The target was a putative endoribonuclease L-PSP from Bacillus.

Target sequence: MESIFEAGNLKSNGHYALAVIHQNTVYVSGQFAIDPITQEKKFGTIEEETLQVLSNIEYILKKAGSHKGKILKITLYLHDINLLDRVDNVCQGFFHDYRPARSVVSTTELHYGFQVEIEAIASL

Starting minibinder sequence: MLTKRQVRRILRRYKRRLRRLDRLDRAAIRAGDPRAEVYQAQMWALLRRARRLAARYGLDAFQ

In silico complex, binder last:
Amino acid sequence: MESIFEAGNLKSNGHYALAVIHQNTVYVSGQFAIDPITQEKKFGTIEEETLQVLSNIEYILKKAGSHKGKILKITLYLHDINLLDRVDNVCQGFFHDYRPARSVVSTTELHYGFQVEIEAIASL
Amino acid sequence: MLTKRQVRRILRRYKRRLRRLDRLDRAAIRAGDPRAEVYQAQMWALLRRARRLAARYGLDAFQ
């Protein structure tokens, strides 16, 4: 079992890894719209935040030796379920013809006040 | 009652303030300064206010 605590300037800031690799599978911790180089919190439209989150997942996957085409499942955490159609449009542009398994969860508050958080499970 | 244009102006001001708080938070984290927690709390409160205001007028908080 291998743990990833840093990817670029993204770092775990608590008792968790950014990702864990076990038995040819990558478990990516929930991501927020934080720039992986500057560490700036990229508060924006739901489209801007979602794209940054997906890009961060891809960045962590590449560090783990995987890529977005290997994502098996994503879980979307939304503070407002009415944002789903707009998030789905971003996912469509990001994945094109590929459709990972997906769950959507409506939450109250997300960390730092972001609108979306996404976690992922991928193969190597 | 405010117009949508007036609300967008207020939300832009909140966004500028959020960017400033984020810079302070990141600098505090690098320095090990416990004020990081204060800046994070201030950002969270300001985001809640911005989203509540935007929702009342059918707007995105951070366009």

All structures and binding effects described here were predicted by computer, not measured in a laboratory.

Leu47Asn, in the binder's second helix, strengthened predicted binding to the target. Leucine had rested against the target's loop residues Phe43 and Gly113. Asparagine kept both contacts and added a hydrogen bond to the backbone of target Tyr112, so the gain probably came from placing a polar amide in a side chain of similar size. This mutant became the parent sequence, the design on which further mutations were made.

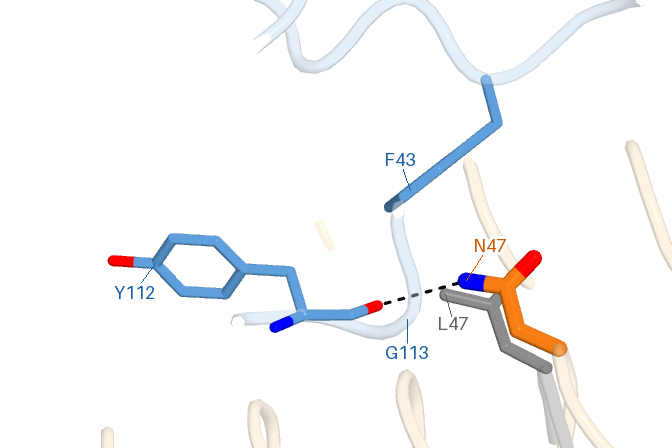
Leu47Asn, with the old side chain in gray, the new one in orange, and target Phe43, Tyr112 and Gly113 in blue. Dashes in these pictures mark polar contacts in a single prediction; the description keeps to bonds found in a majority of the models.

Asp25Glu+Arg51Glu, when placed in the parent sequence, appeared favorable to modelled binding. On the first helix, the longer Glu25 preserved a salt bridge to target Lys41. On the second, Arg51 had lain against target His79 and Gln115, whereas Glu51 hydrogen-bonded to His79, despite sitting near the target's negatively charged Asp80. Binder Trp44 and Arg48 also gained contact with target Gly113, the arginine bonding to its backbone. Both mutations were carried forward, though neither could be credited alone.

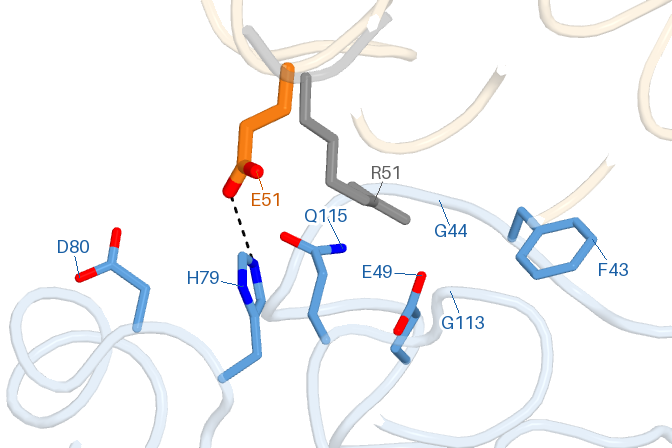
Arg51Glu among target residues including His79, Asp80, Gly113 and Gln115.

As far as predicted binding went, Trp44Arg was beneficial. Tryptophan at this second-helix position had touched target Glu109 and Gly113, and arginine reached Tyr112 as well. A long, flexible side chain may have followed this loop better than a rigid ring, and its positive charge plausibly suited Glu109, although no salt bridge was seen between them. Arg44 joined the parent sequence.

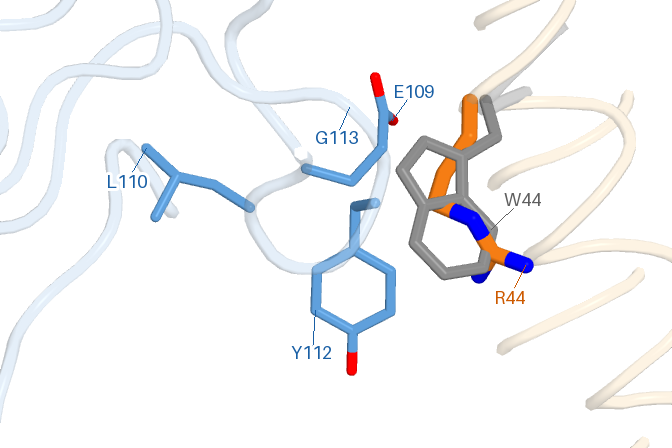
Trp44Arg beside target Glu109, Leu110, Tyr112 and Gly113.

Asn47Ser, in the second helix, weakened computed binding and was not kept. Serine still met target Gly113 but lost both the contact with Phe43 and the hydrogen bond to the Tyr112 backbone. Binder Arg48 also lost its bond to the Gly113 backbone. Polarity alone was apparently insufficient without the length to span the gap.

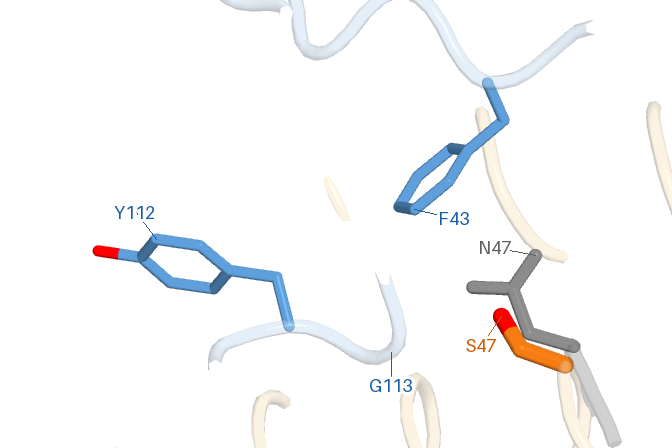
Asn47Ser with target Phe43, Tyr112 and Gly113.

Introduced into the parent sequence, Ile29Val seemed inconsequential for predicted binding. Neither side chain at this first-helix position made lasting contact with the target, which probably explained why removing one carbon mattered so little. Ile29 stayed.

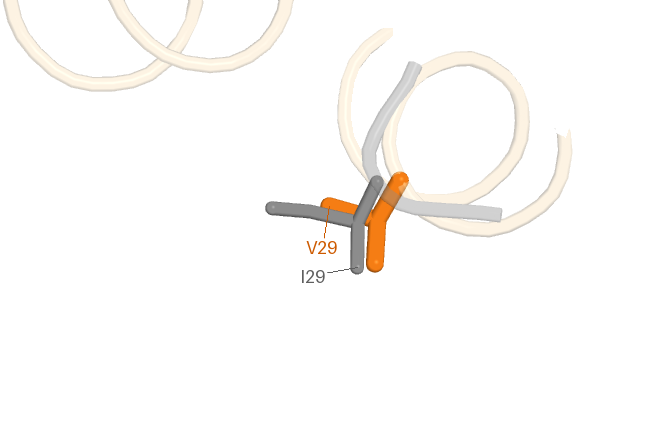
Ile29Val, with no target residue near enough to be shown.

For modelled binding to the target, Asp60Glu was neutral. In the loop after the binder's second helix, Asp60 had formed a salt bridge with target Arg86 while lying near the like-charged Glu47. Glutamate kept the bridge, avoided Glu47 and touched target Thr45, but binder Phe62 lost contact with target Phe43. Either acid seemed able to serve Arg86, with the other changes perhaps cancelling out. The parent sequence retained Asp60.

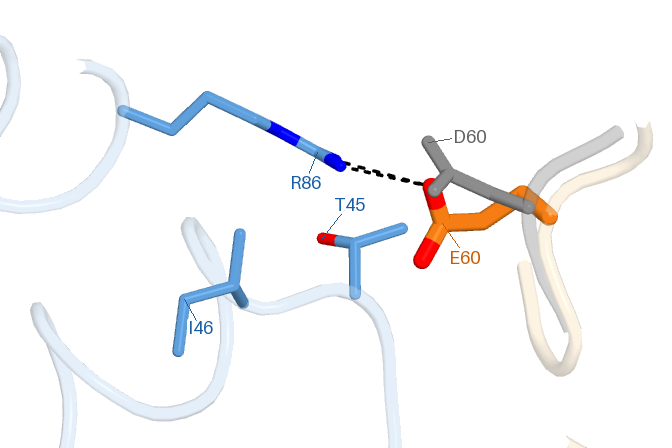
Asp60Glu near target Thr45, Ile46 and Arg86.

Glu51Ser, on the binder's second helix, reduced predicted affinity. The hydrogen bond to target His79 disappeared, and serine found no stable partner. Binder Arg44 lost its contact with target Gly113, and Arg48 its hydrogen bond there. A new backbone-to-backbone bond between binder Phe62 and target Thr45 evidently did not compensate. Serine was probably too short for this site, and the mutant was set aside.

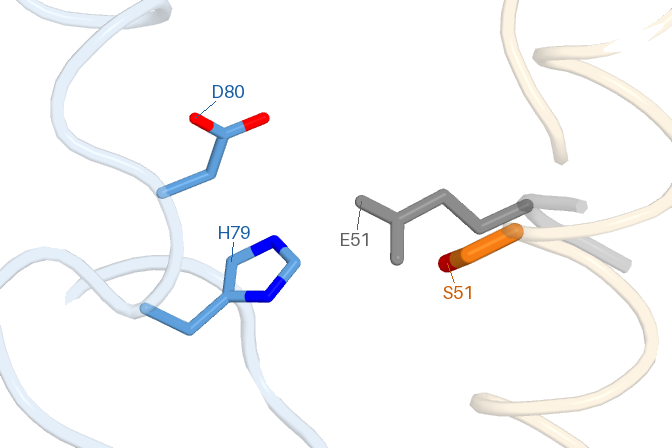
Glu51Ser opposite target His79 and Asp80.

Asp60Ala+Phe62Leu, placed in the terminal loop of the parent sequence, appeared unfavorable to computed binding. Alanine only grazed target Thr45 and Arg86 and could not form the salt bridge, while leucine kept phenylalanine's contacts with target Phe43 and Gly44. The missing charge pair was the more visible explanation, but a cost from losing the aromatic ring could not be excluded. Neither mutation was kept.

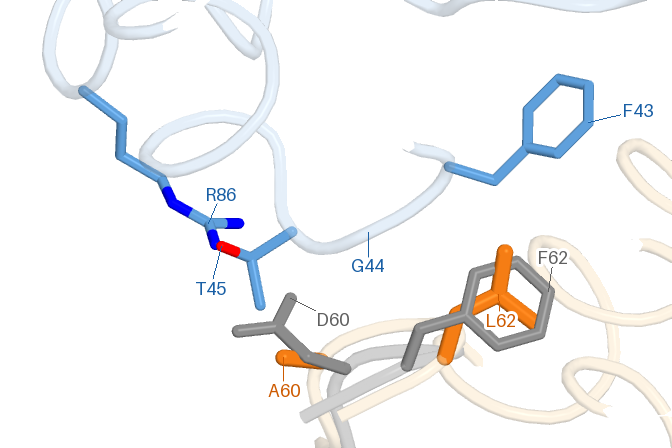
Asp60Ala+Phe62Leu with target Phe43, Gly44, Thr45 and Arg86.

In terms of predicted binding, Gln40Ser+Phe62Ala was detrimental. Gln40, on the second helix, had leaned on target His111 and Tyr112, but serine reached only Tyr112. In the binder's loop, Ala62 touched target Gly44 and Thr45 and no longer met Phe43. Binder Glu25 gained packing and a hydrogen bond with Tyr112. Each shortened side chain had given up contact with a target ring, so either could have caused the decline, and the pair was dropped.

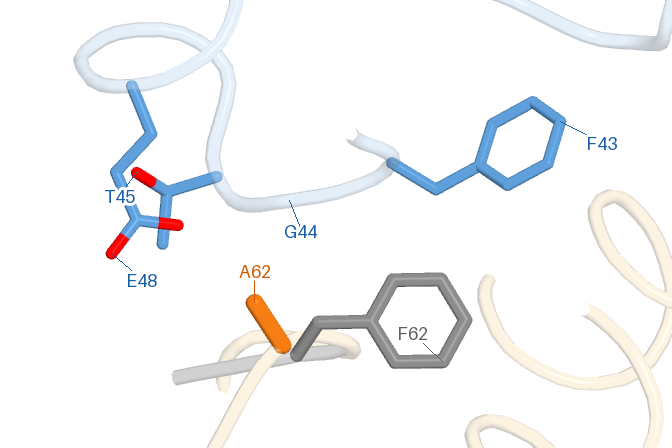
Phe62Ala beside target Phe43, Gly44, Thr45 and Glu48.

Asn47Phe, in the second helix, greatly weakened modelled binding. The ring lay against target His79, Gly113 and Gln115, abandoning asparagine's contact with Phe43 and its bond to the Tyr112 backbone. Its binder neighbors were affected too: Met43 parted from Phe43, Arg44 parted from Gly113, and Arg48 lost its backbone hydrogen bond. A bulky group with no hydrogen-bonding amide probably disturbed this whole closely fitted patch. Asn47 remained.

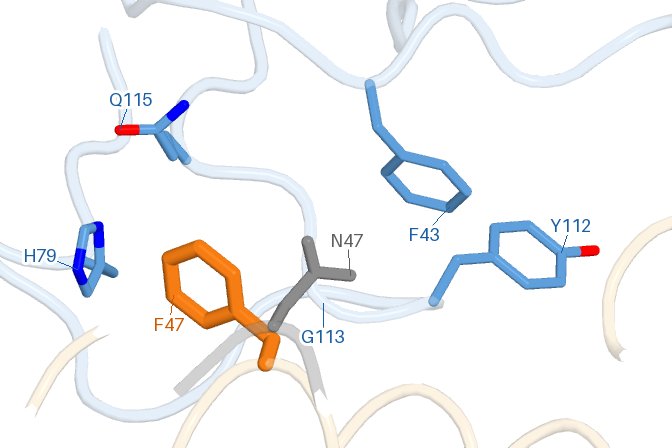
Asn47Phe among target Phe43, His79, Tyr112, Gly113 and Gln115.

When made in the parent sequence, Met43Ser+Gln63Tyr looked strongly unfavorable to predicted binding. Met43, on the second helix, had nestled against target Lys41, Phe43 and Tyr112, whereas the terminal Gln63 had only brushed Thr45. The mutant could not be placed reliably on the target, so its contacts were unknown. Loss of methionine's hydrophobic packing was a plausible cause, but the two mutations were not tested separately, and both were discarded.

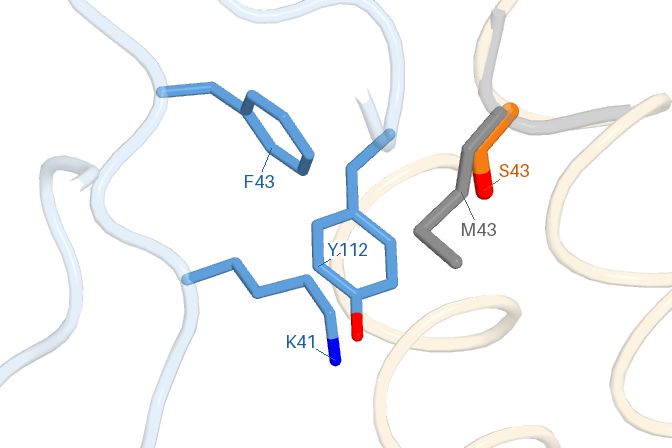
Met43Ser, overlaid on the parent sequence's pose, with target Lys41, Phe43 and Tyr112.

As for computed affinity, Arg44Val+Asn47Ala was highly detrimental. On the second helix, Val44 kept contact with target Glu109 and Tyr112 but not Gly113, while Ala47 touched only Gly113, losing Phe43 and the bond to the Tyr112 backbone. Binder Arg48 again lost its bond to Gly113. Alanine's losses echoed those of serine at position 47, though valine, uncharged and less suited to helices, may have added to the cost. The parent sequence was unchanged.

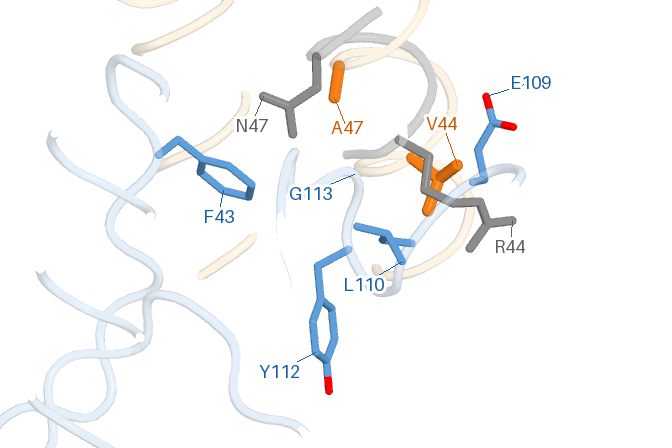
Arg44Val+Asn47Ala with target Phe43, Glu109, Leu110, Tyr112 and Gly113.

Glu51Lys, a charge reversal in the second helix, weakened predicted binding and was not adopted. Lysine traded the hydrogen bond to target His79 for packing against His79 and Gln115 and a bond to the Gly113 backbone. Meanwhile, binder Arg48 lost its own bond to that backbone, and Arg44 lost contact with Gly113. Removing the like-charge pairing with target Asp80 was therefore no guarantee of improvement.

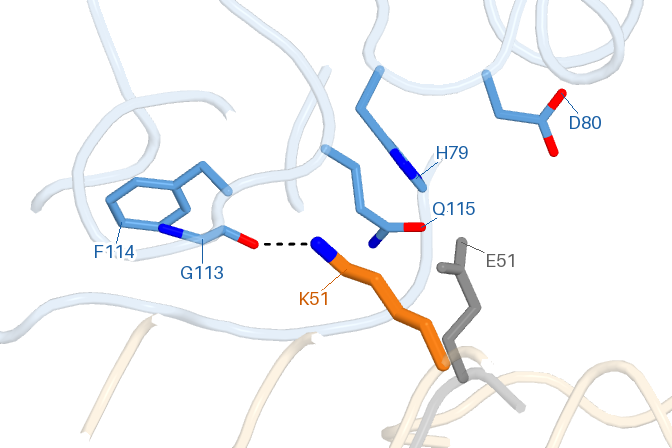
Glu51Lys near target His79, Asp80, Gly113, Phe114 and Gln115.

Arg30Ala+Glu51Arg, set into the parent sequence, seemed to make little difference to modelled binding. Position 30, on the first helix, had no persistent target contact before or after. Arg51 gave up the bond to target His79, bonded to the Gly113 backbone and lay against Gln115, with the same losses at binder Arg44 and Arg48 seen with lysine. The contacts did not explain why this mutant fared better than Glu51Lys, and the result cautioned against attributing the earlier Asp25Glu+Arg51Glu gain to Glu51 alone. Neither mutation was carried forward.

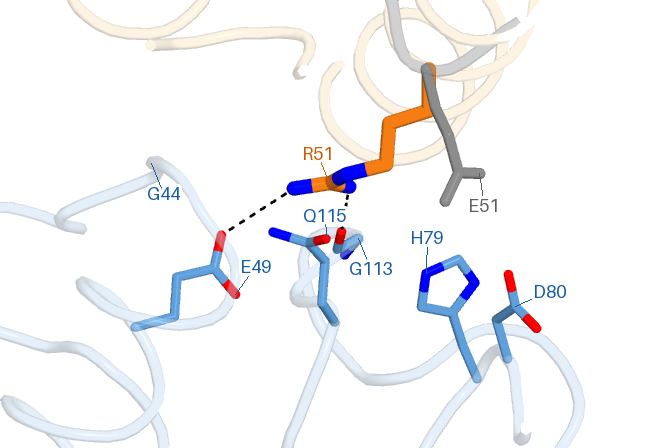
Glu51Arg among target residues including His79, Asp80, Gly113 and Gln115.

Where predicted binding was concerned, Asp60Trp was detrimental. Tryptophan in the binder's loop rested on target Leu83 and Arg86, replacing the salt bridge, and binder Phe62 lost contact with target Phe43. Because the neutral Asp60Glu mutant had also lost that Phe43 contact, the missing negative charge was the likelier cause. Asp60 was retained.

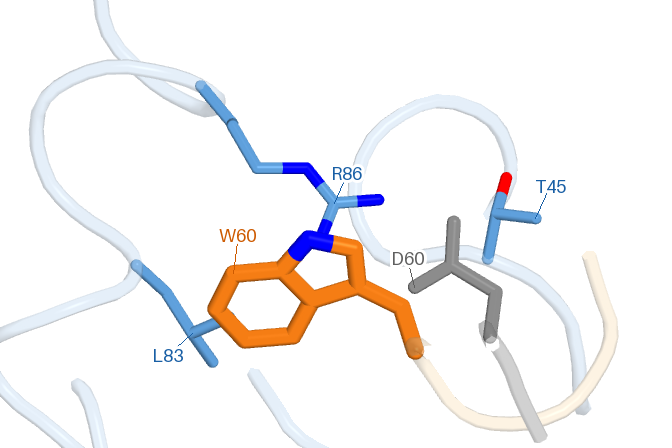
Asp60Trp beside target Thr45, Leu83 and Arg86.

Asp22Asn+Arg26Trp, in the binder's first helix, sharply weakened computed binding. Asp22 had held target Lys41 through packing, a salt bridge and a hydrogen bond to its backbone. Asparagine still touched and hydrogen-bonded to Lys41, but without the bridge or the backbone bond. Arg26 had lain along target Gln39 and Glu40, near the like-charged Lys41, whereas tryptophan contacted only Gln39, forming a hydrogen bond with it. A looser hold on Lys41 was a reasonable explanation, although the bulky tryptophan may have contributed. The pair was rejected.

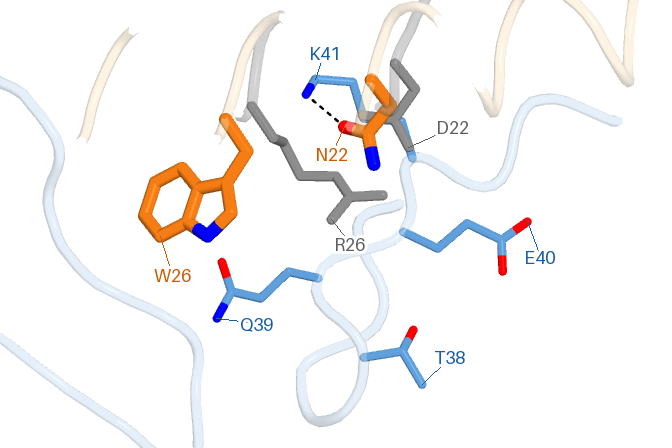
Asp22Asn+Arg26Trp with target Thr38, Gln39, Glu40 and Lys41.

The best design overall carried Asp25Glu+Trp44Arg+Leu47Asn+Arg51Glu. It was predicted to bind far better than the starting minibinder, and its interface was modelled with confidence.

Final sequence: MLTKRQVRRILRRYKRRLRRLDRLERAAIRAGDPRAEVYQAQMRALNRRAERLAARYGLDAFQ

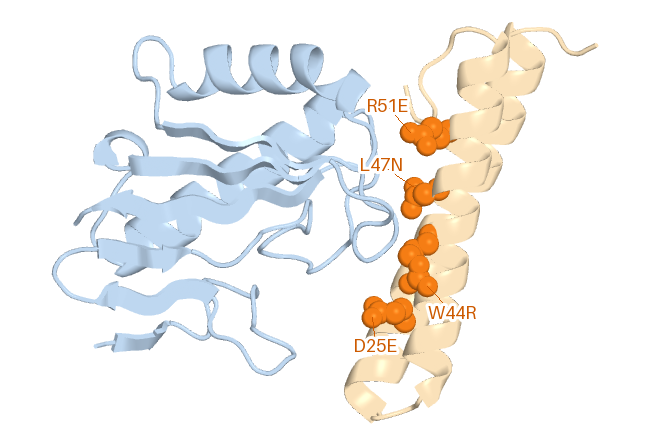
The final complex, with the target in pale blue, the binder in pale orange and the side chains that differ from the start as orange spheres.

Taken together, the predictions favored a binder fitted closely to two target loops, one around Lys41 and Phe43 and the other running from Glu109 to Gly113. The clearest preference was at binder position 47, where a medium-sized amide could both touch Phe43 and hydrogen-bond to the Tyr112 backbone. Arginine was preferred to tryptophan at 44. Nearby, hydrophobic Met43 spanned both loops, Gln40 met target His111 and Tyr112, and Arg48 paired with target Glu109 while bonding to the Gly113 backbone.

Around that center, the predictions favored acidic side chains facing the target's basic ones: binder Asp22 and Glu25 at Lys41, and either aspartate or glutamate at position 60 for Arg86. Binder Leu18 and Phe62 gave target Phe43 nonpolar cover. Glutamate suited position 51, with arginine comparable when accompanied by Arg30Ala. Support for positions 22, 25, 26, 40, 43 and 62 came only from contacts and paired mutations, and for 18 and 48 from contacts alone. The models argued against small or bulky aromatic residues at 47, serine or lysine at 51, and removing the acid at 60. More tentatively, they discouraged neutralizing Asp22 or shortening the side chains at 40, 43, 44 and 62.